# Mutating a minibinder against PilZ

The target is the pilus assembly protein PilZ from Betaproteobacteria.

Target sequence: MSGNILKVGFSNKNELAKAYIKQFKNGGIFVLDNHTLELGDEVFLIISLPEGNEPLAISGKVFWVSPSSAVGYRAGIGVQFNADRAGQDARSRIEVMLGGLLQNNMLEYYTF

Starting binder: GEEEESRAWIERIAKKLRKLMKKSGLDEDLYRFLERQLDRIVNSNDPKALIEFAKNVISLLKQRQ

Folding the sequences together gives this model.
Amino acid sequence: MSGNILKVGFSNKNELAKAYIKQFKNGGIFVLDNHTLELGDEVFLIISLPEGNEPLAISGKVFWVSPSSAVGYRAGIGVQFNADRAGQDARSRIEVMLGGLLQNNMLEYYTF
Amino acid sequence: GEEEESRAWIERIAKKLRKLMKKSGLDEDLYRFLERQLDRIVNSNDPKALIEFAKNVISLLKQRQ
Repeated sequence: MSGNILKVGFSNKNELAKAYIKQFKNGGIFVLDNHTLELGDEVFLIISLPEGNEPLAISGKVFWVSPSSAVGYRAGIGVQFNADRAGQDARSRIEVMLGGLLQNNMLEYYTF
Repeated sequence: GEEEESRAWIERIAKKLRKLMKKSGLDEDLYRFLERQLDRIVNSNDPKALIEFAKNVISLLKQRQ
């Protein structure tokens, strides 16, 4: 029952942009294939960013669980960053890194 | 038939969800995403996915508190 620590890594900015959920109030990240987590669960994210050597370590909460039988999107969970300093710093770093990719309509996002 | 009853139920619930989403003051990008997902579920005629989607919408609305 230690599904509360999620490690996720991104090899390039496009993959990060596909998983980043700018529509969450505090920002968030989509994590593939976490079927045992439920809405409201608290998680600790360890995020390996492209071009960086030190991962982000942030707390979050599950606000989205892909419907199990839906067609046309990837299965996983959406985790909102907590509104603490670590979460705010992570949001800022990711959004600066992504820049214009946040508005790129040619990317196929995992959720939003 | 049973498929027609299921489709009618799904469309009725989807209509209620659209009303809820529209009046909840969601930002435009989030609303468009939810509409796309709901359209996919209605087109797949999948009542289980619809219930799971509804739970997701309620969760998102709670984050606004």

All structures and outcomes here are computed predictions, not experimental measurements.

## L34F

Binder L34, in helix 2, rests against target W64. Should L34F go into the affinity-maturation round?

Prediction: No; it seems to undermine binding. The mutant cannot be placed reliably on the target. Perhaps phenylalanine is too bulky beside the tryptophan. The starting design remains the incumbent, the best design so far and the basis for the next mutant.

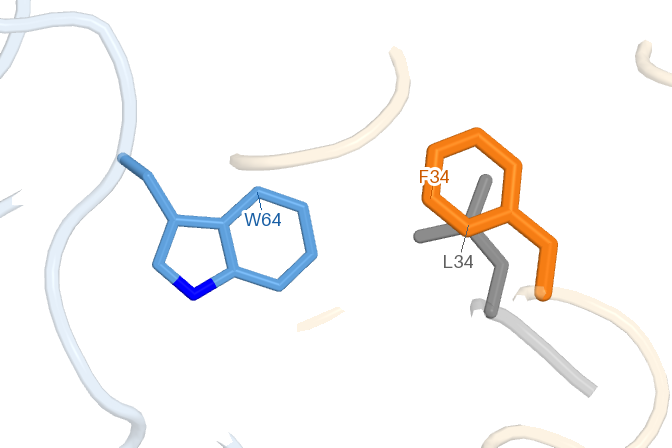
L34F beside target W64, with the old side chain gray, the new one orange and target residues blue. The close-ups each come from a single predicted structure, whose polar contacts are dashed; the description keeps to bonds found in a majority of the models.

## Q63E

Binder Q63, in helix 3, touches target F63. Is the binder improved by Q63E?

Prediction: It appears not; binding hardly changes. Glutamate keeps that contact, reaches target K25 and hydrogen-bonds to target Q80. Binder R40 loses a hydrogen bond to the target G72 backbone, possibly offsetting the gain. The incumbent stays.

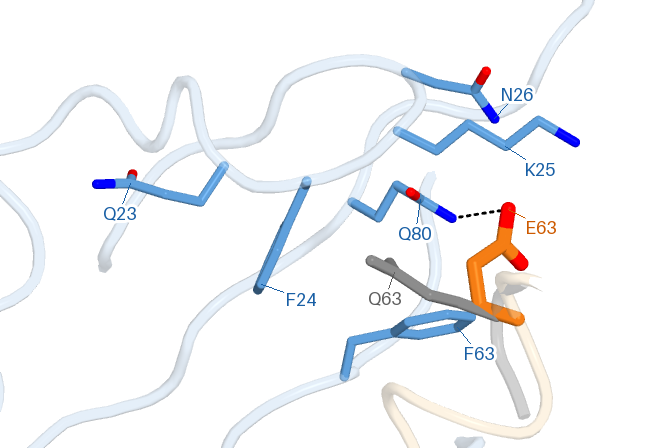
Q63E with target K25, F63 and Q80.

## Q63D

Suppose the same glutamine, lying against target F63, becomes aspartate. What happens to binding?

Prediction: It likely improves. Binder D63 keeps the contact and hydrogen-bonds to target Q80. Binder L60 now also reaches target F63, while binder F33 leaves target T111. Since glutamate offers the same charge, aspartate's shorter reach may be what suits this site. Q63D is carried forward.

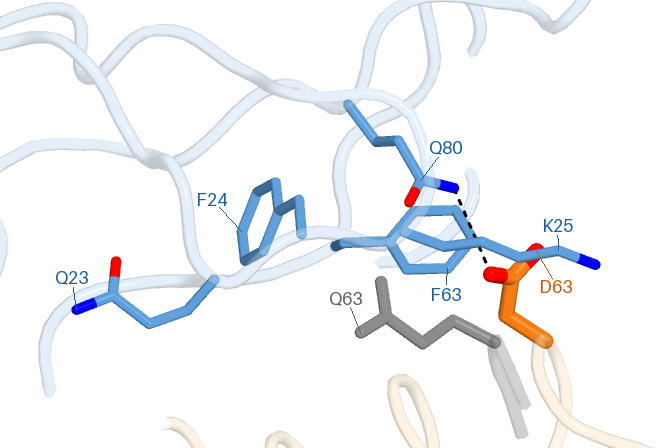
Q63D with target K25, F63 and Q80.

## D63Y

Binder D63 now touches target F63 and hydrogen-bonds to target Q80. Should D63Y be taken forward?

Prediction: No; binding seems to suffer. No dependable bound arrangement emerges, but a large neutral ring is plausibly a poor substitute for a small acid. Aspartate stays.

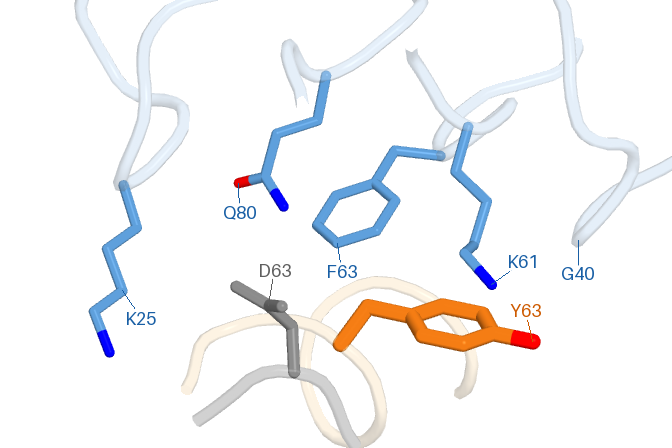
D63Y with target K25, K61, F63 and Q80.

## E52Q

Binder E52, in helix 3, meets target loop residues P67 and S68, hydrogen-bonding to the serine's backbone and side chain. Does E52Q improve the binder?

Prediction: It appears so, by a wide margin. Glutamine gives up both bonds and settles against target V65 and P67. Binder I41 also reaches that proline, and the binder D63 backbone hydrogen-bonds to target K25. Removing a charge beside nonpolar residues may let the binder seat better. E52Q joins the incumbent.

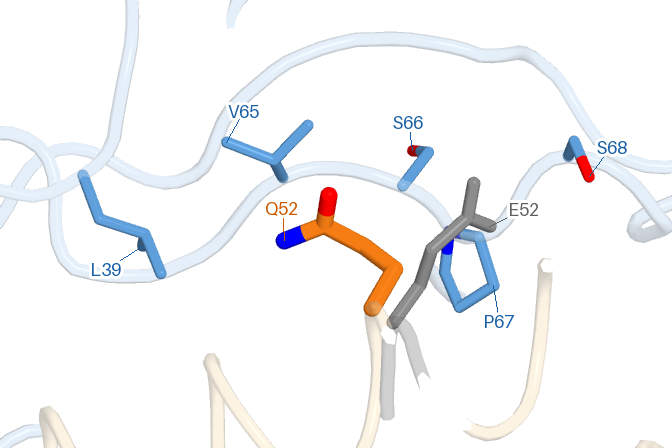
E52Q with target V65, P67 and S68.

## F33M

Binder F33, in helix 2, lies against target W64 and F112. What would happen to binding with F33M?

Prediction: Probably little change at all. Methionine keeps target F112 and trades W64 for Q23. Binder Q37 gains contact with target Y73, and binder D46 hydrogen-bonds to target S69. These shifts may balance out, and phenylalanine stays.

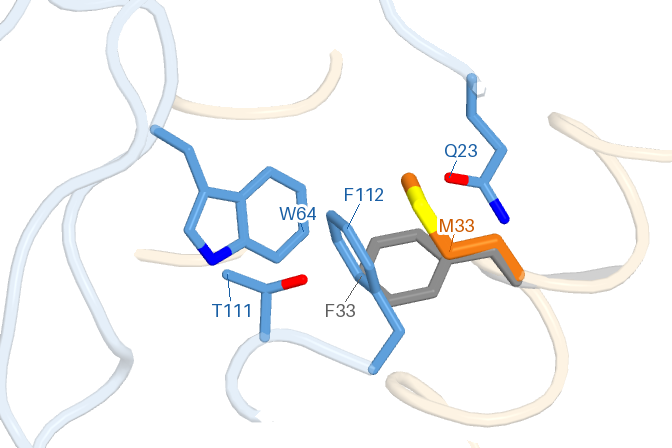
F33M with target Q23, W64, T111 and F112.

## L60W

Binder L60, in helix 3, nestles among target F24, F63 and W64. Should L60W go into the next round?

Prediction: No; it seems to undermine binding severely. Tryptophan touches the same rings and even hydrogen-bonds to the target F63 backbone, so the contacts do not explain the loss. Its bulk may strain the fit. Leucine stays.

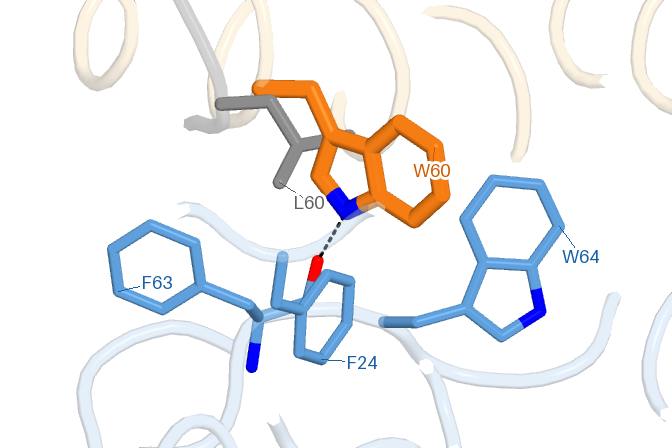
L60W with target F24, F63 and W64.

## D63R

Binder D63 touches target F63 and hydrogen-bonds to target Q80 and, through its backbone, target K25. Is the binder improved by D63R?

Prediction: It appears not; binding worsens sharply. Arginine keeps only the contact with target F63, and binder R40 loses target Y73. A long, positive side chain probably sits badly near the target's lysine. The incumbent stands.

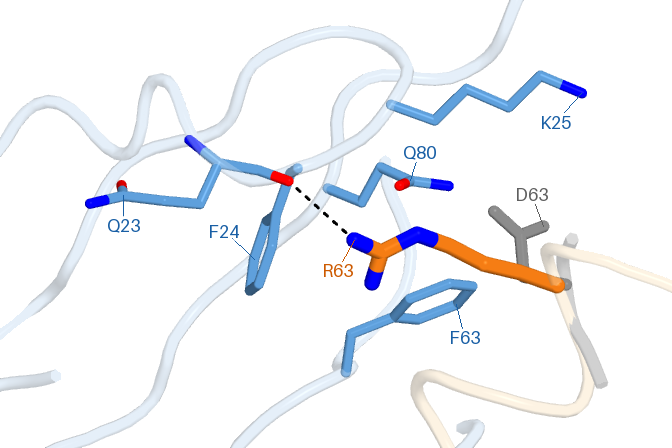
D63R with target K25, F63 and Q80.

## S44Q

Binder S44, in helix 2, makes no lasting contact with the target. Suppose S44Q is introduced. How does binding respond?

Prediction: Probably very little. Glutamine reaches target A70, but this apparently peripheral contact seems to add little. Serine stays.

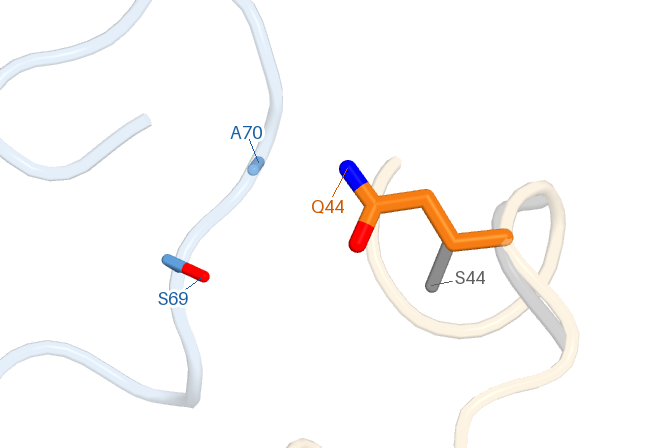
S44Q with target S69 and A70.

## Q52F

Binder Q52 rests on target V65 and P67. Does Q52F belong in the affinity-maturation round?

Prediction: No; it seems to weaken binding greatly. The mutant's position on the target is uncertain. Although these neighbours are nonpolar, they may leave no room for a rigid ring. Glutamine stays.

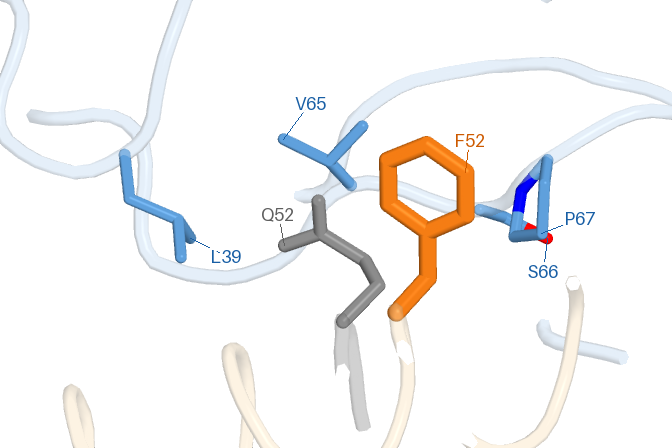
Q52F with target L39, V65, S66 and P67.

## Q52I

Isoleucine is a smaller nonpolar replacement for binder Q52 against target V65 and P67. Does Q52I improve the binder?

Prediction: It appears not; binding worsens. Both contacts persist, while binder F33 gains target L107 and binder R40 loses target Y73. The site may prefer glutamine's flexible, polar but uncharged side chain, which the incumbent keeps.

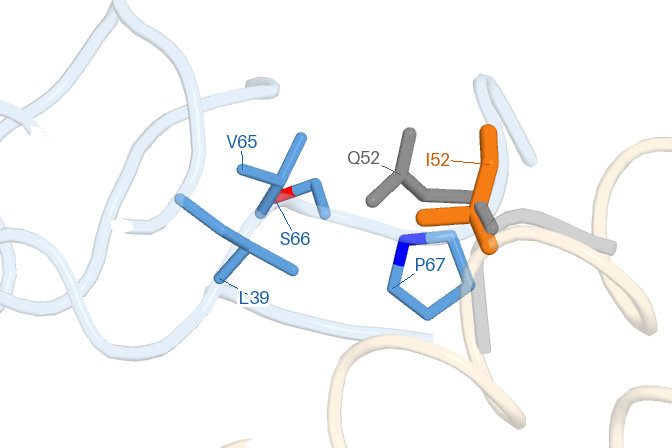
Q52I with target L39, V65, S66 and P67.

## N56Y

Binder N56, in helix 3, touches target W64 and hydrogen-bonds to the target V65 backbone. What would N56Y do to binding?

Prediction: It would probably weaken a great deal. No convincing complex emerges. Tyrosine likely cannot reproduce asparagine's close approach to the target strand, so asparagine stays.

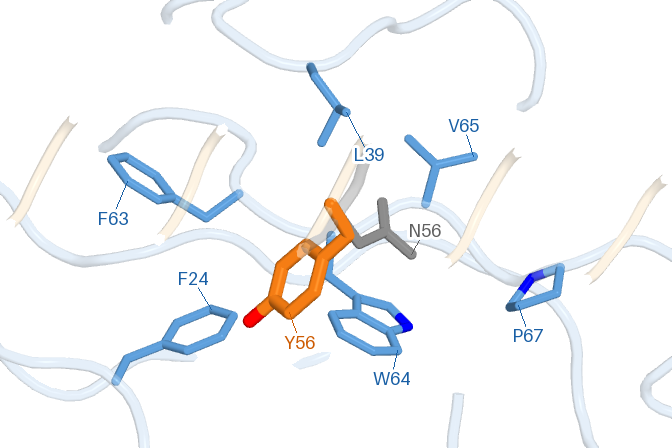
N56Y laid onto the earlier design's pose, with target F63, W64, V65 and P67.

## L60F

Binder L60 contacts the aromatic target residues F24, F63 and W64. Should L60F be taken forward?

Prediction: No; binding seems to fall steeply. Phenylalanine retains only target F24, and the binder D63 backbone loses its bond to target K25. Together with L60W, this suggests that the aromatic patch accommodates leucine better than another ring. Leucine stays.

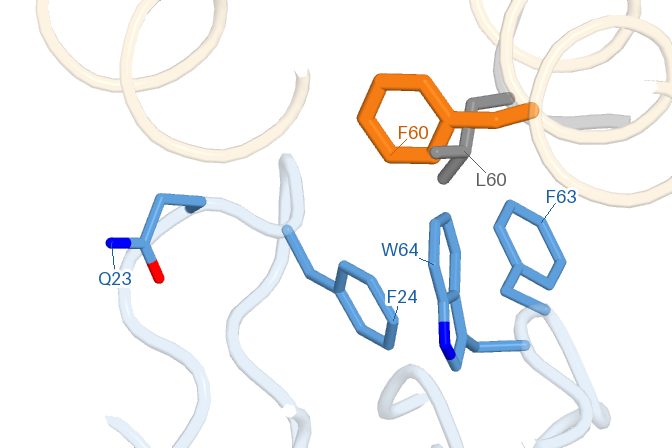
L60F with target F24, F63 and W64.

## D29V

Binder D29, in helix 2, only grazes target K22 and Q23. Is the binder improved by D29V?

Prediction: It appears not; binding declines. Valine brushes target Q23 alone. Binder D46 gains a hydrogen bond to target S69, but binder D63 loses its backbone bond to target K25. Aspartate, which stays, may supply a loose attraction to target K22.

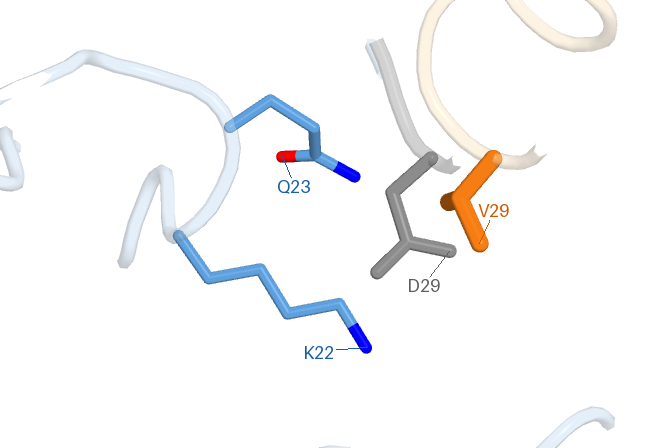
D29V with target K22 and Q23.

## K19E

Binder K19, in helix 1, has no stable partner on the target. Suppose K19E reverses its charge. What happens to binding?

Prediction: Probably almost nothing. Binder R40 loses target Y73, but glutamate itself stays clear of the target, likely too distant to matter. The incumbent is unchanged.

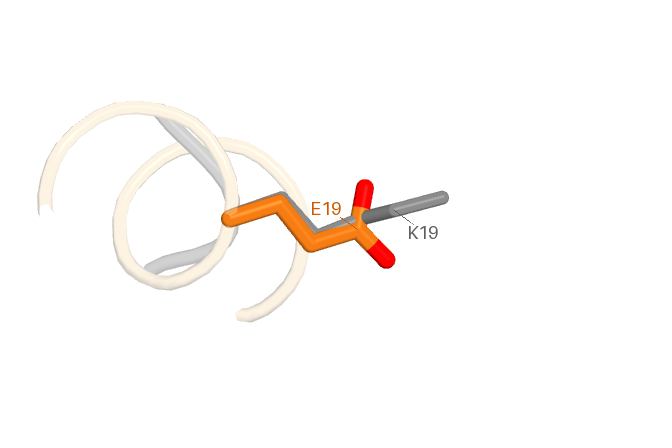
K19E, with no target residue near enough to draw.

## A49T

Binder A49, in helix 3, sits against target P67. Should A49T go into the next round?

Prediction: No; it seems to damage binding badly. Threonine touches target F112 instead, binder I41 also leaves the proline, and binder D63 loses its backbone bond to target K25. Even modest added bulk here may shift the binder. Alanine stays.

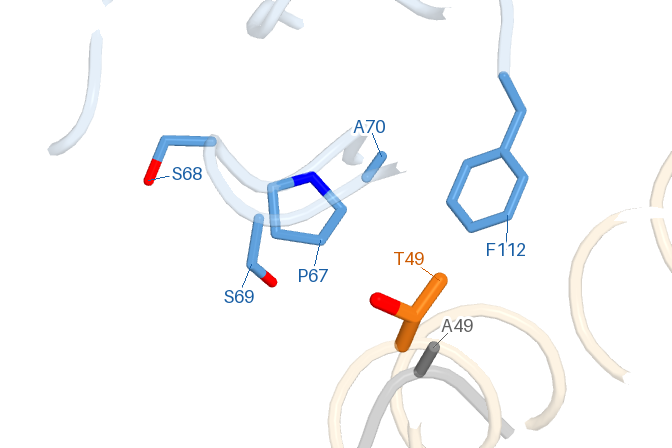
A49T with target P67, S68 and F112.

## L30F

Binder L30, in helix 2, leans on target Q23. Does L30F make a better binder?

Prediction: It appears not; binding weakens. Phenylalanine touches the same glutamine, so the contacts offer no explanation. Leucine stays.

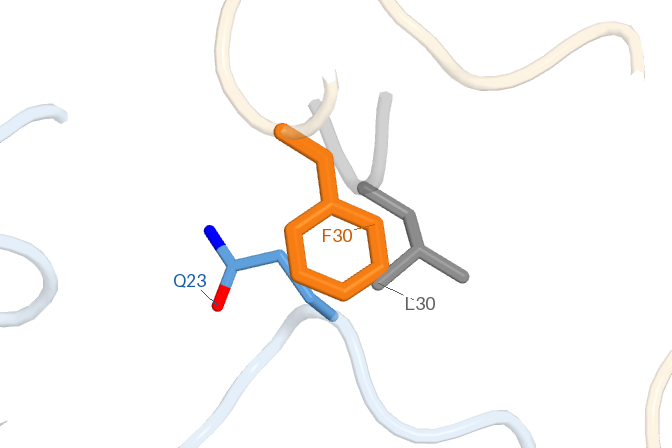
L30F beside target Q23.

## I41V

Binder I41, in helix 2, touches target P67. Suppose I41V trims it by one carbon. What happens to binding?

Prediction: It likely improves. Valine keeps the proline contact, and binder D63 gains a salt bridge with target K25. The smaller side chain may allow a seating that benefits the other end of the interface. I41V joins the incumbent.

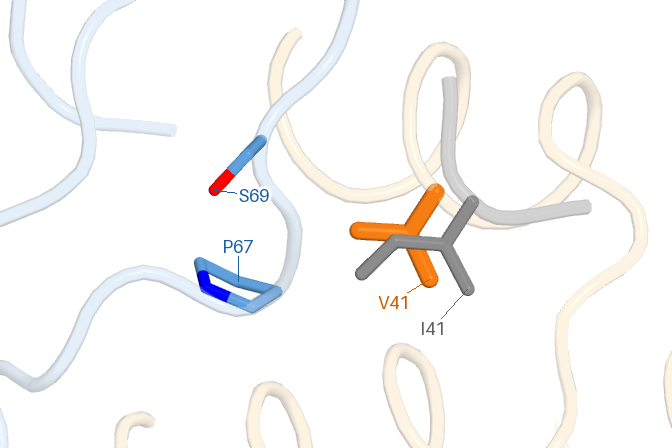
I41V with target P67 and S69.

## F33M in the I41V background

Binder F33 now contacts target Q23, W64, L107 and T111. Should F33M be taken forward in this setting?

Prediction: Optional; binding seems unaffected. Methionine touches target Q23, W64 and F112, while binder R40 loses target F112. This position apparently accepts either hydrophobic side chain, and the incumbent keeps phenylalanine.

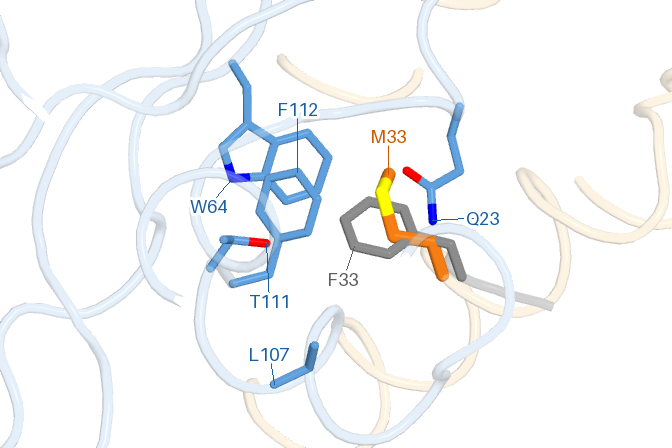
F33M with target Q23, W64, L107, T111 and F112.

## I41V+E52Q+Q63D

The best design overall carries I41V+E52Q+Q63D. It is predicted to bind far better than the starting design, and its interface is modelled with confidence.

Final binder: GEEEESRAWIERIAKKLRKLMKKSGLDEDLYRFLERQLDRVVNSNDPKALIQFAKNVISLLKDRQ

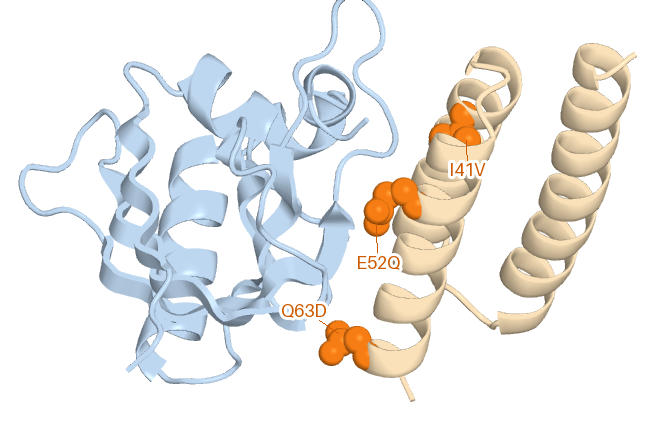
The final complex, with the target pale blue, the binder pale orange and the side chains of I41V+E52Q+Q63D as orange spheres.

## What PilZ wants from a binder

The predictions favor an interface carried by binder helices 2 and 3, with F33, L34, Q37, F53, N56 and L60 gathered around target W64. Leucine is preferred to the aromatics tried at binder positions 30, 34 and 60, while position 33 accepts phenylalanine or methionine. Binder N56 supplies a hydrogen bond to the target backbone that seems worth preserving.

Around target P67, they favor compact side chains, valine at binder position 41 and alanine at 49, along with neutral glutamine at 52 over glutamate, isoleucine or phenylalanine. Near target K25 and Q80, they favor a short acid, aspartate, at binder position 63. The final model also pairs binder R36 with target E108 in a salt bridge, though no mutant tests it.

The predictions argue against adding bulk at binder positions 49, 56 and 60, placing arginine or tyrosine at 63, or exchanging the acid at 29 for valine. The mutations tried at binder positions 19 and 44, which start without lasting target contacts, make little predicted difference.